# Reading a nanobody's interface with an AcrR family regulator

Our starting design is a 113-residue nanobody docked against the helices and an adjoining loop of an AcrR family transcriptional regulator from Paraburkholderia. Every structure here is computed, and every verdict on binding comes from a prediction, not a measurement.

Target: MAYHHGDLRSALISTGEALLEEQGAPGFTLAECARRAGVSKAAPAHHFGNMHGLLAAIAKKGVDELAERLETALALVEGGPAERLRCVARVYVDFALDRPERFRVMFGPPLPADQYGKTPSAPNDCALYVLEREIAAIQLKGVSQRAIAVFVWSFVHGLSMLLLDHRLVRLMKDGQADRDSLIEDTVQLLSFSLPGRDSSATNAS

Starting nanobody: QVQLQESGGGLVQPGGSLRLSCAASGTINGLLSTGWYRQAPGKERELVASIELFFGISYAESVEGRFTISRDNVKNTLYLQMNSLKPEDTAMYYCRDFPTDSWGQGTQVTVSS

A model of the two together, with the target as the first chain:
Amino acid sequence: MAYHHGDLRSALISTGEALLEEQGAPGFTLAECARRAGVSKAAPAHHFGNMHGLLAAIAKKGVDELAERLETALALVEGGPAERLRCVARVYVDFALDRPERFRVMFGPPLPADQYGKTPSAPNDCALYVLEREIAAIQLKGVSQRAIAVFVWSFVHGLSMLLLDHRLVRLMKDGQADRDSLIEDTVQLLSFSLPGRDSSATNAS
Amino acid sequence: QVQLQESGGGLVQPGGSLRLSCAASGTINGLLSTGWYRQAPGKERELVASIELFFGISYAESVEGRFTISRDNVKNTLYLQMNSLKPEDTAMYYCRDFPTDSWGQGTQVTVSS
């Protein structure tokens, strides 16, 4: 099977993704991606410009994969907006744990422009609109959708980063089962069970 | 449901500037992730610039450095400042609210001498 432009680009992204998980961002280079993919040293720069262009492409693939996982998991949920949001939260955390270095690149500081002033990322069709849609379905009396979004994102991102940075080790027994139980218990707090608040209520007027 | 209305298009000479506005109304949810698309005759609609909740601001390569997207959350209005306009920027410009997949009716931008 001969490479053509699309196949080679995808192969470099997949190879780069694996390298990113092994080496982290500091150890990531176009030269090593080319060597591992078995292509010329010039091929990655041709497709991506520089290292940050390839990192941006990896991040975009990650966003698309997260969106697909969210939609797949949500298709199985039979509850209301709060149960759907808890599903979103669990998928988000699991996604972060699956490939920590990709996750750090996806949600870390914006990638710098190259030496010609060109930024490495192209605009996305927002693949994560599914996440925002589920947040928007939560209605709390006297609380803006923007505040709900910040609350939810702070929770899932904060929990994910605490897990990835091993900040919760002292609160867990060894083993994945205890970690899974802790994640599930904390996700259940998204029920908005505080007195005087109803996460399922909608005021149309 | 979000209703979107673009304005600010028109005829401009190459090298000129325009500022597009997209006013949002309807349910009081605020704009979380939004963007500008354009469609030239005979071409597919393409994303030009976006402000996304999780990923911030992004631009198409063809407009980076020349266009600036911004948003006024008090007025629920999305803006696109277009500088150094070129004939290839001629298109119908649309704003989109990503969570609701809502589109405006569009505003025409024409760049010609």
């Amino acid at each position: 099977m001969a490479y053509h432009h699309g196949d080679l680009r995808s192969a470099l992204i997949s190879t780069g993704e694996a390298l990113l998980e092994e080496q982290g961002a500091p150890g990531f280079t176009l030269a090593e991606c080319a060597r591992r993919a078995g292509v010329s040293k010039a091929a990655p720069a041709h497709h991506f410009g520089n290292m940050h262009g390839l990192l941006a492409a990896i991040a975009k693939k990650g966003v698309d994969e997260l969106a697909e996982r969210l939609e797949t998991a949500l298709a199985l949920v039979e509850g209301g907006p709060a149960e759907r949001l808890r599903c979103v939260a669990r998928v988000y955390v699991d996604f972060a744990l699956d490939r920590p270095e990709r996750f750090r690149v996806m949600f870390g500081p914006p990638l710098p422009a190259d030496q010609y002033g060109k930024t490495p990322s192209a605009p996305n069709d927002c693949a994560l609109y599914v996440l925002e849609r589920e947040i928007a379905a939560i209605q709390l009396k006297g609380v803006s959708q923007r505040a709900i979004a910040v609350f939810v994102w702070s929770f899932v991102h904060g929990l994910s980063m605490l897990l990835l940075d091993h900040r919760l080790v002292r609160l867990m027994k060894d083993g994945q089962a205890d970690r899974d139980s802790l994640i599930e218990d904390t996700v259940q707090l998204l029920s908005f069970s505080l007195p005087g608040r109803d996460s399922s209520a909608t005021n149309a007027s | 449901q979000v209703q979107l209305q673009e304005s600010g298009g028109g005829l401009v000479q190459p090298g000129g500037s325009l500022r597009l506005s997209c006013a949002a109304s309807g349910t009081i949810n605020g704009l979380l992730s939004t963007g500008w698309y354009r469609q030239a005759p005979g071409k597919e609609r393409e994303l030009v610039a976006s402000i996304e909740l999780f990923f911030g601001i992004s631009y198409a390569e063809s407009v980076e450095g020349r266009f600036t997207i911004s948003r006024d959350n008090v007025k629920n209005t999305l803006y696109l400042q277009m500088n150094s306009l070129k004939p290839e920027d001629t298109a119908m410009y649309y704003c989109r609210d990503f969570p609701t997949d809502s589109w405006g009716q569009g505003t025409q931008v024409t760049v010609s001498s």

Residues are numbered sequentially along each chain, not by an antibody scheme. The nanobody's CDR2 lays L53, F54 and F55 against a largely hydrophobic patch that includes the target's L128, L131, A149 and W153. In CDR1, S33 hydrogen-bonds to the target's E132, while in CDR3, F98 rests on the target's C126 and Y129. Framework residues meet the target loop around P123.

Each round mutates the best nanobody so far, which we call the parent.

## CDR2 and CDR1 against the helices

Is predicted binding preserved, improved or reduced following L53H? Sharply reduced. The parent's leucine lies against the target's E132, A149 and W153, whereas the histidine variant finds no reliable pose. A polar ring probably suits this mostly greasy spot poorly.

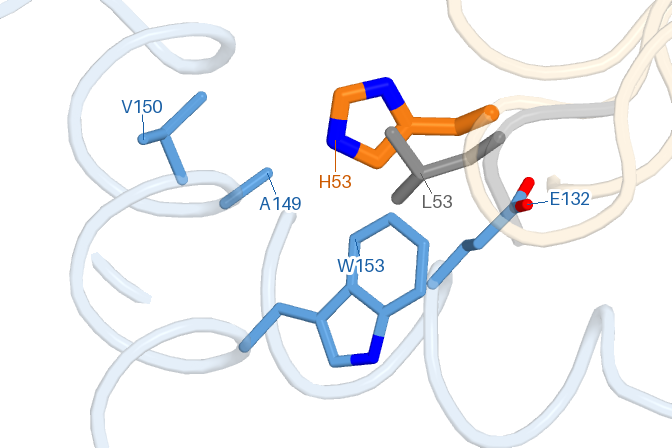
L53H overlaid on the parent's pose, with the old side chain gray, the new one orange, and target residues E132, A149, V150 and W153 blue. Throughout, dashed lines are the polar contacts of just the one model drawn; the discussion ignores those that don't recur across predictions.

Up, down or flat: where does L53F/Y59E send predicted binding? Up, and this becomes the parent. Phenylalanine keeps the target's A149 and W153, trading E132 for V150, so a larger nonpolar ring may fill the patch better. CDR2 position 59 only grazes the target loop with either side chain. CDR1 also gains hydrogen bonds, including one from G30's backbone to the target's Q145. We cannot yet divide the credit between the mutations.

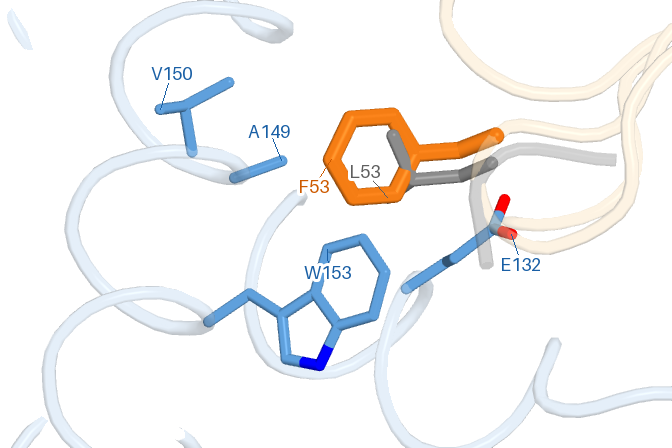
L53F beside target residues E132, A149, V150 and W153.

Should we worry that G30Y might wreck binding? Yes, it is predicted to be far worse. The glycine's backbone bond to the target's Q145 gives way to a model with no dependable docking. Perhaps this part of CDR1 needs glycine's flexibility or has no room for a ring.

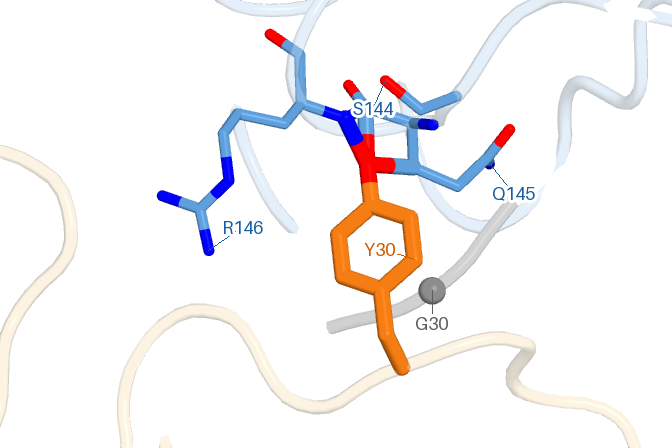
G30Y with target residues S144, Q145 and R146.

What does S33K/F54I do to the predicted strength of the complex? It weakens it greatly. In the parent, S33 bonds to the target's E132, and F54 nestles among L128, L131, E132 and W153. The variant has no convincing pose. Lysine could be too long despite its complementary charge, or isoleucine could be a poor substitute for the broad ring.

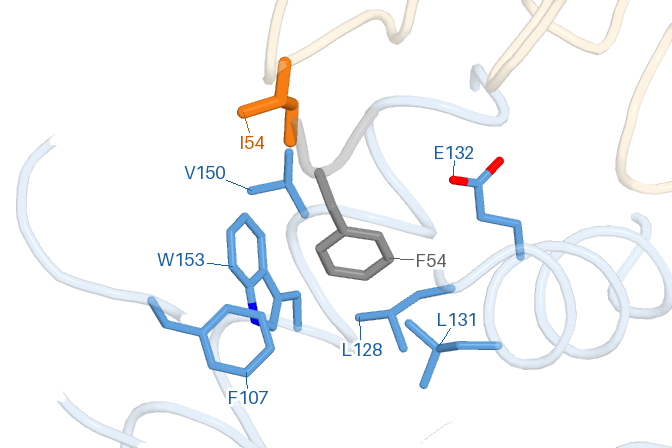
F54I overlaid on the parent's pose, with target residues F107, L128, L131, E132, V150 and W153.

## Aromatic contacts and the target loop

Does F98Y preserve, improve or reduce predicted binding? It improves it, and we carry it forward. Both rings sit against the target's Y129, and the nanobody's F55 now also reaches the target's F107. The added hydroxyl shows no hydrogen bond to the target, so the gain may reflect a small shift in seating.

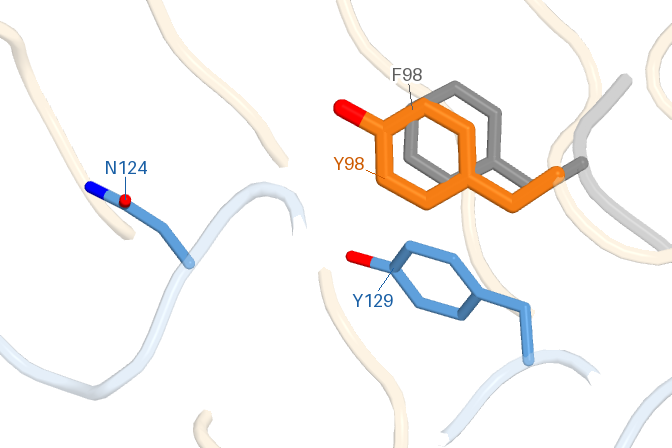
F98Y near target residues N124 and Y129.

Does predicted binding go up, down or stay flat with F53L? Down. Leucine regains the target's E132 but gives up V150 and W153, and the nanobody's L32 slips off A149. This lone reversal supports the idea that phenylalanine contributed to the earlier gain, so F53 stays.

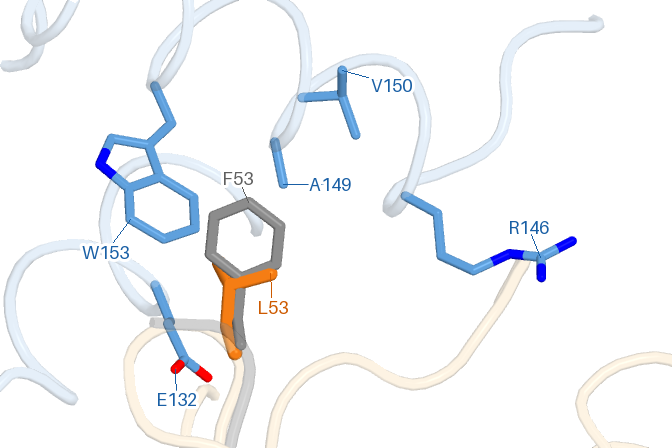
F53L among target residues E132, R146, A149, V150 and W153.

Is E52D a threat to binding? No, it is predicted to enhance it, giving us a new parent. In CDR2, glutamate simply leans on the target's N124, while the shorter aspartate hydrogen-bonds to it and touches C126. The nanobody's S50 and S58 also gain bonds to the N124 backbone. This closer fit to the loop appears to outweigh both the nearby like charge of the target's E132 and a lost bond from the nanobody's Y37 to the target's D125.

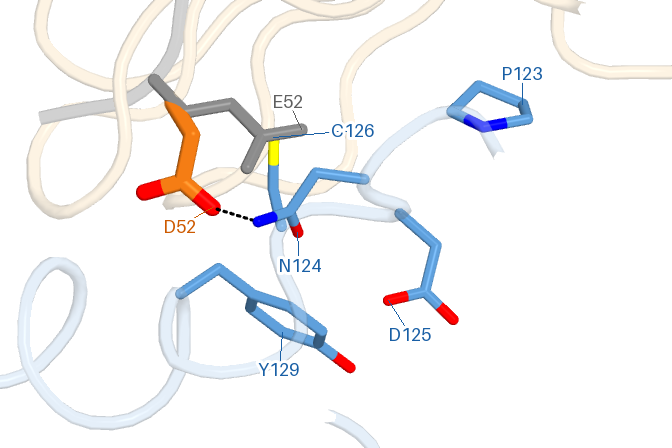
E52D with target residues P123, N124, D125, C126 and Y129.

## CDR1 and CDR3 around the target's E132

How does L32M/S33D change the complex's modelled strength? It weakens it severely. The parent's L32 contacts the target's E132, R146 and A149, while S33 touches C126 and bonds to E132 through both side chain and backbone. No trustworthy pose survives the change. Placing an acid beside E132 is a plausible cause, though methionine may share the blame.

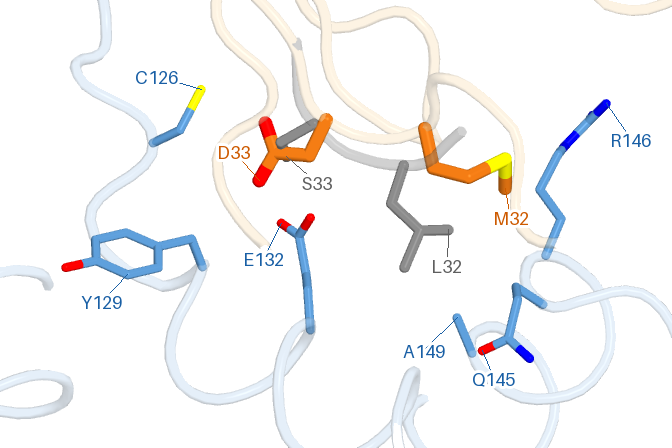
L32M/S33D overlaid on the parent's pose, with target residues C126, Y129, E132, Q145, R146 and A149.

Following P99R, is binding expected to hold, improve or decline? To decline steeply. CDR3's proline sits against the target's E132, and with arginine the docking becomes uncertain. A salt bridge sounds attractive here, but the long side chain may not fit.

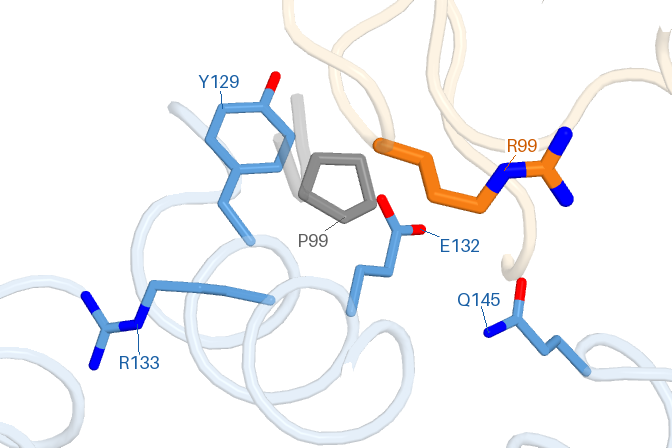
P99R with target residues Y129, E132, R133 and Q145.

Up, down or flat for S33A? Far down, in the prediction. Alanine only brushes the target's C126 and E132, and serine's hydrogen bonds are gone. The nanobody's F53 picks up a backbone bond to E132, but L32 leaves R146 and A149. Since the mutation removes just a hydroxyl, that group likely anchors CDR1.

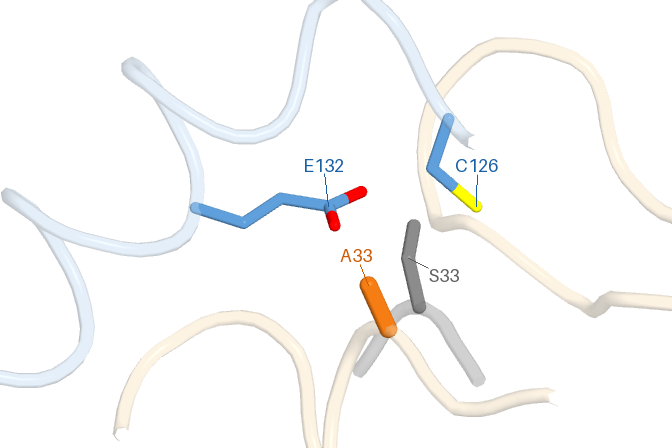
S33A beside target residues C126 and E132.

Need we fear for binding with Y98F/P99A? No, the prediction is about level, and the parent stays. Phenylalanine keeps the target's C126 and Y129 while losing D125, and alanine still meets E132. Position 99 seems to accept another small residue, although the two mutations could mask each other's effects.

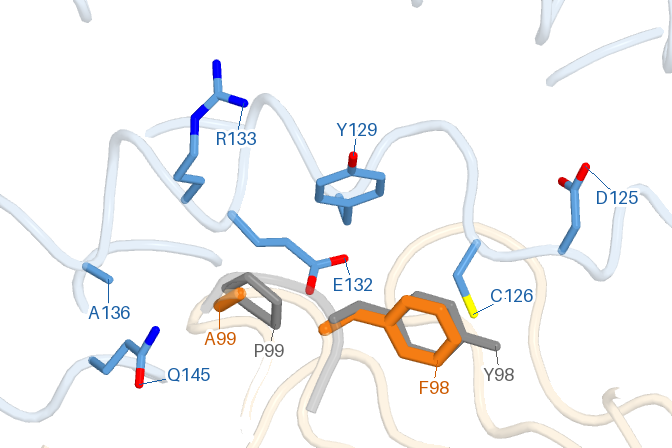
Y98F/P99A with target residues D125, C126, Y129, E132, R133, A136 and Q145.

What happens to the computed strength of the complex with N29Q/S33I? It drops heavily. In the parent's CDR1, N29 touches the target's S144 and pairs backbone to backbone with Q145, while S33 holds E132. The variant settles into no credible pose. Losing the serine hydroxyl could be enough, so we learn little about glutamine.

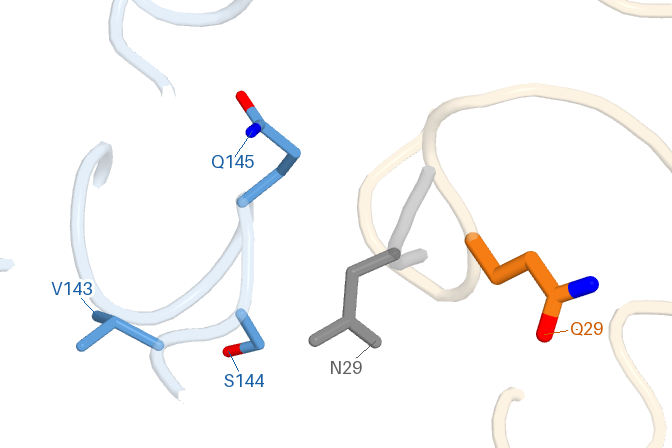
N29Q overlaid on the parent's pose, with target residues V143, S144 and Q145.

## The base of CDR3 and the start of CDR2

Is modelled binding preserved, improved or reduced by R96L? Greatly reduced. This CDR3 arginine has no consistent contact with the target, yet the leucine variant cannot be placed reliably. The contacts do not explain this; R96 may support the nanobody's own loop shape.

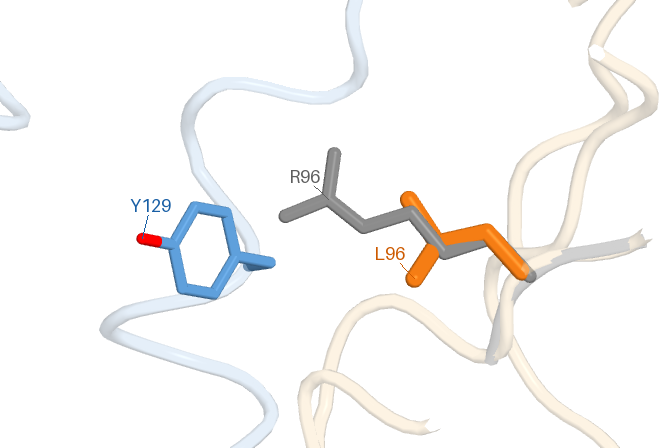
R96L overlaid on the parent's pose, with target residue Y129.

Which way does I51L/D52N move predicted binding: up, down or neither? Down. Position 51 loses its faint touch on the target's C126. Asparagine at 52 bonds to the target's Y129 instead of N124, and the nanobody's S50 also lets go of N124. Removing the charge near the target's E132 evidently does not compensate, though neither mutation is isolated here.

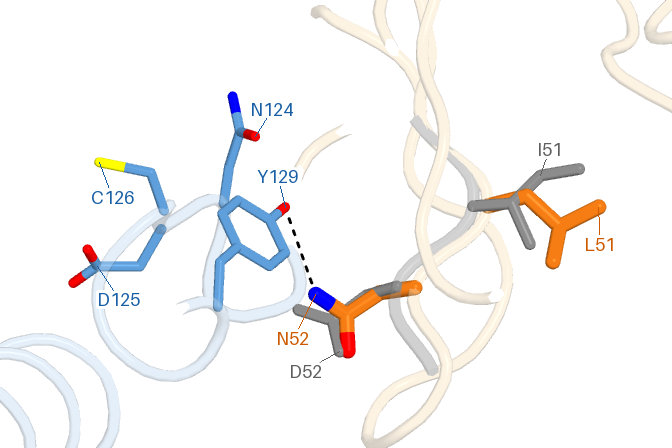
I51L/D52N with target residues N124, D125, C126 and Y129.

Could D52V spoil binding? Yes, a large loss is predicted. Valine merely skims the target's P123 and C126, and its side chain cannot replace aspartate's hydrogen bond to N124. The nanobody's S50 loses its bond there too. As in the previous round, a looser hold on N124 accompanies the poorer result.

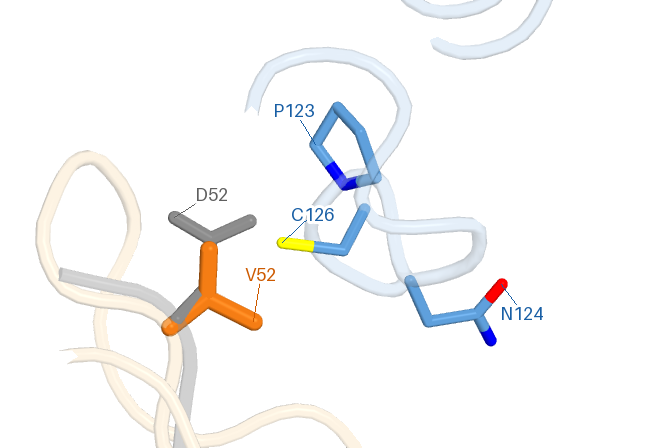
D52V beside target residues P123, N124 and C126.

What does I51R do to the complex's expected strength? It weakens it markedly. Both side chains hardly reach the target's C126, but over in CDR1, N29 loses its contacts with the target's S144 and Q145. The effect looks indirect, perhaps because arginine disturbs the packing that positions the loops.

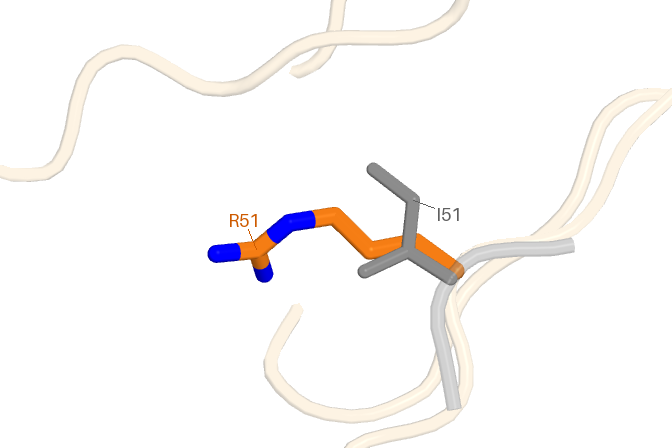
I51R, with no target residue close enough to be drawn.

## What this target asks of a binder

The best design carries E52D/L53F/Y59E/F98Y. It is predicted to bind far better than the start, with a confidently modelled interface.

Final nanobody: QVQLQESGGGLVQPGGSLRLSCAASGTINGLLSTGWYRQAPGKERELVASIDFFFGISEAESVEGRFTISRDNVKNTLYLQMNSLKPEDTAMYYCRDYPTDSWGQGTQVTVSS

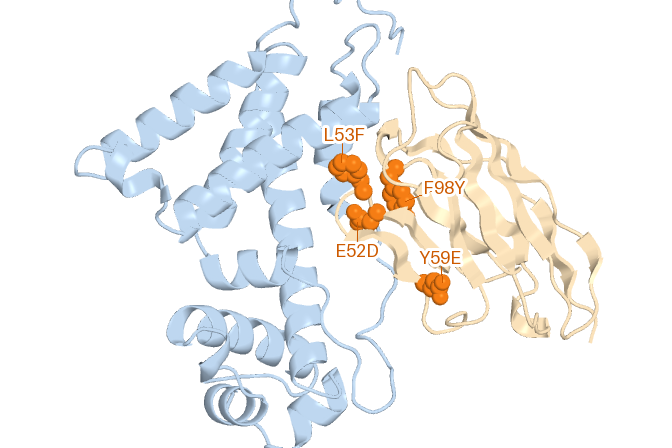
The whole final complex, with the target pale blue, the nanobody pale orange and side chains that differ from the start as orange spheres.

The predictions favor an aromatic CDR2 against the target's hydrophobic helical surface. The nanobody's F53 covers A149, V150 and W153, and does better than leucine or histidine. F54 and F55 extend that coverage toward the target's L128 and F107, though neither is tested alone.

Beside this patch, the models prefer short polar side chains: serine at nanobody position 33 for the target's E132, and aspartate at 52 for its N124. In CDR3 they favor an aromatic at 98 against the target's Y129, with some preference for tyrosine, and a compact residue at 99. The value of E59 remains unsettled.

The predictions argue against a bulky ring at nanobody position 30, a hydrophobic residue at 52, and long basic side chains at 99 or 51. They also favor keeping I51 and R96, even though both make little direct contact with the target.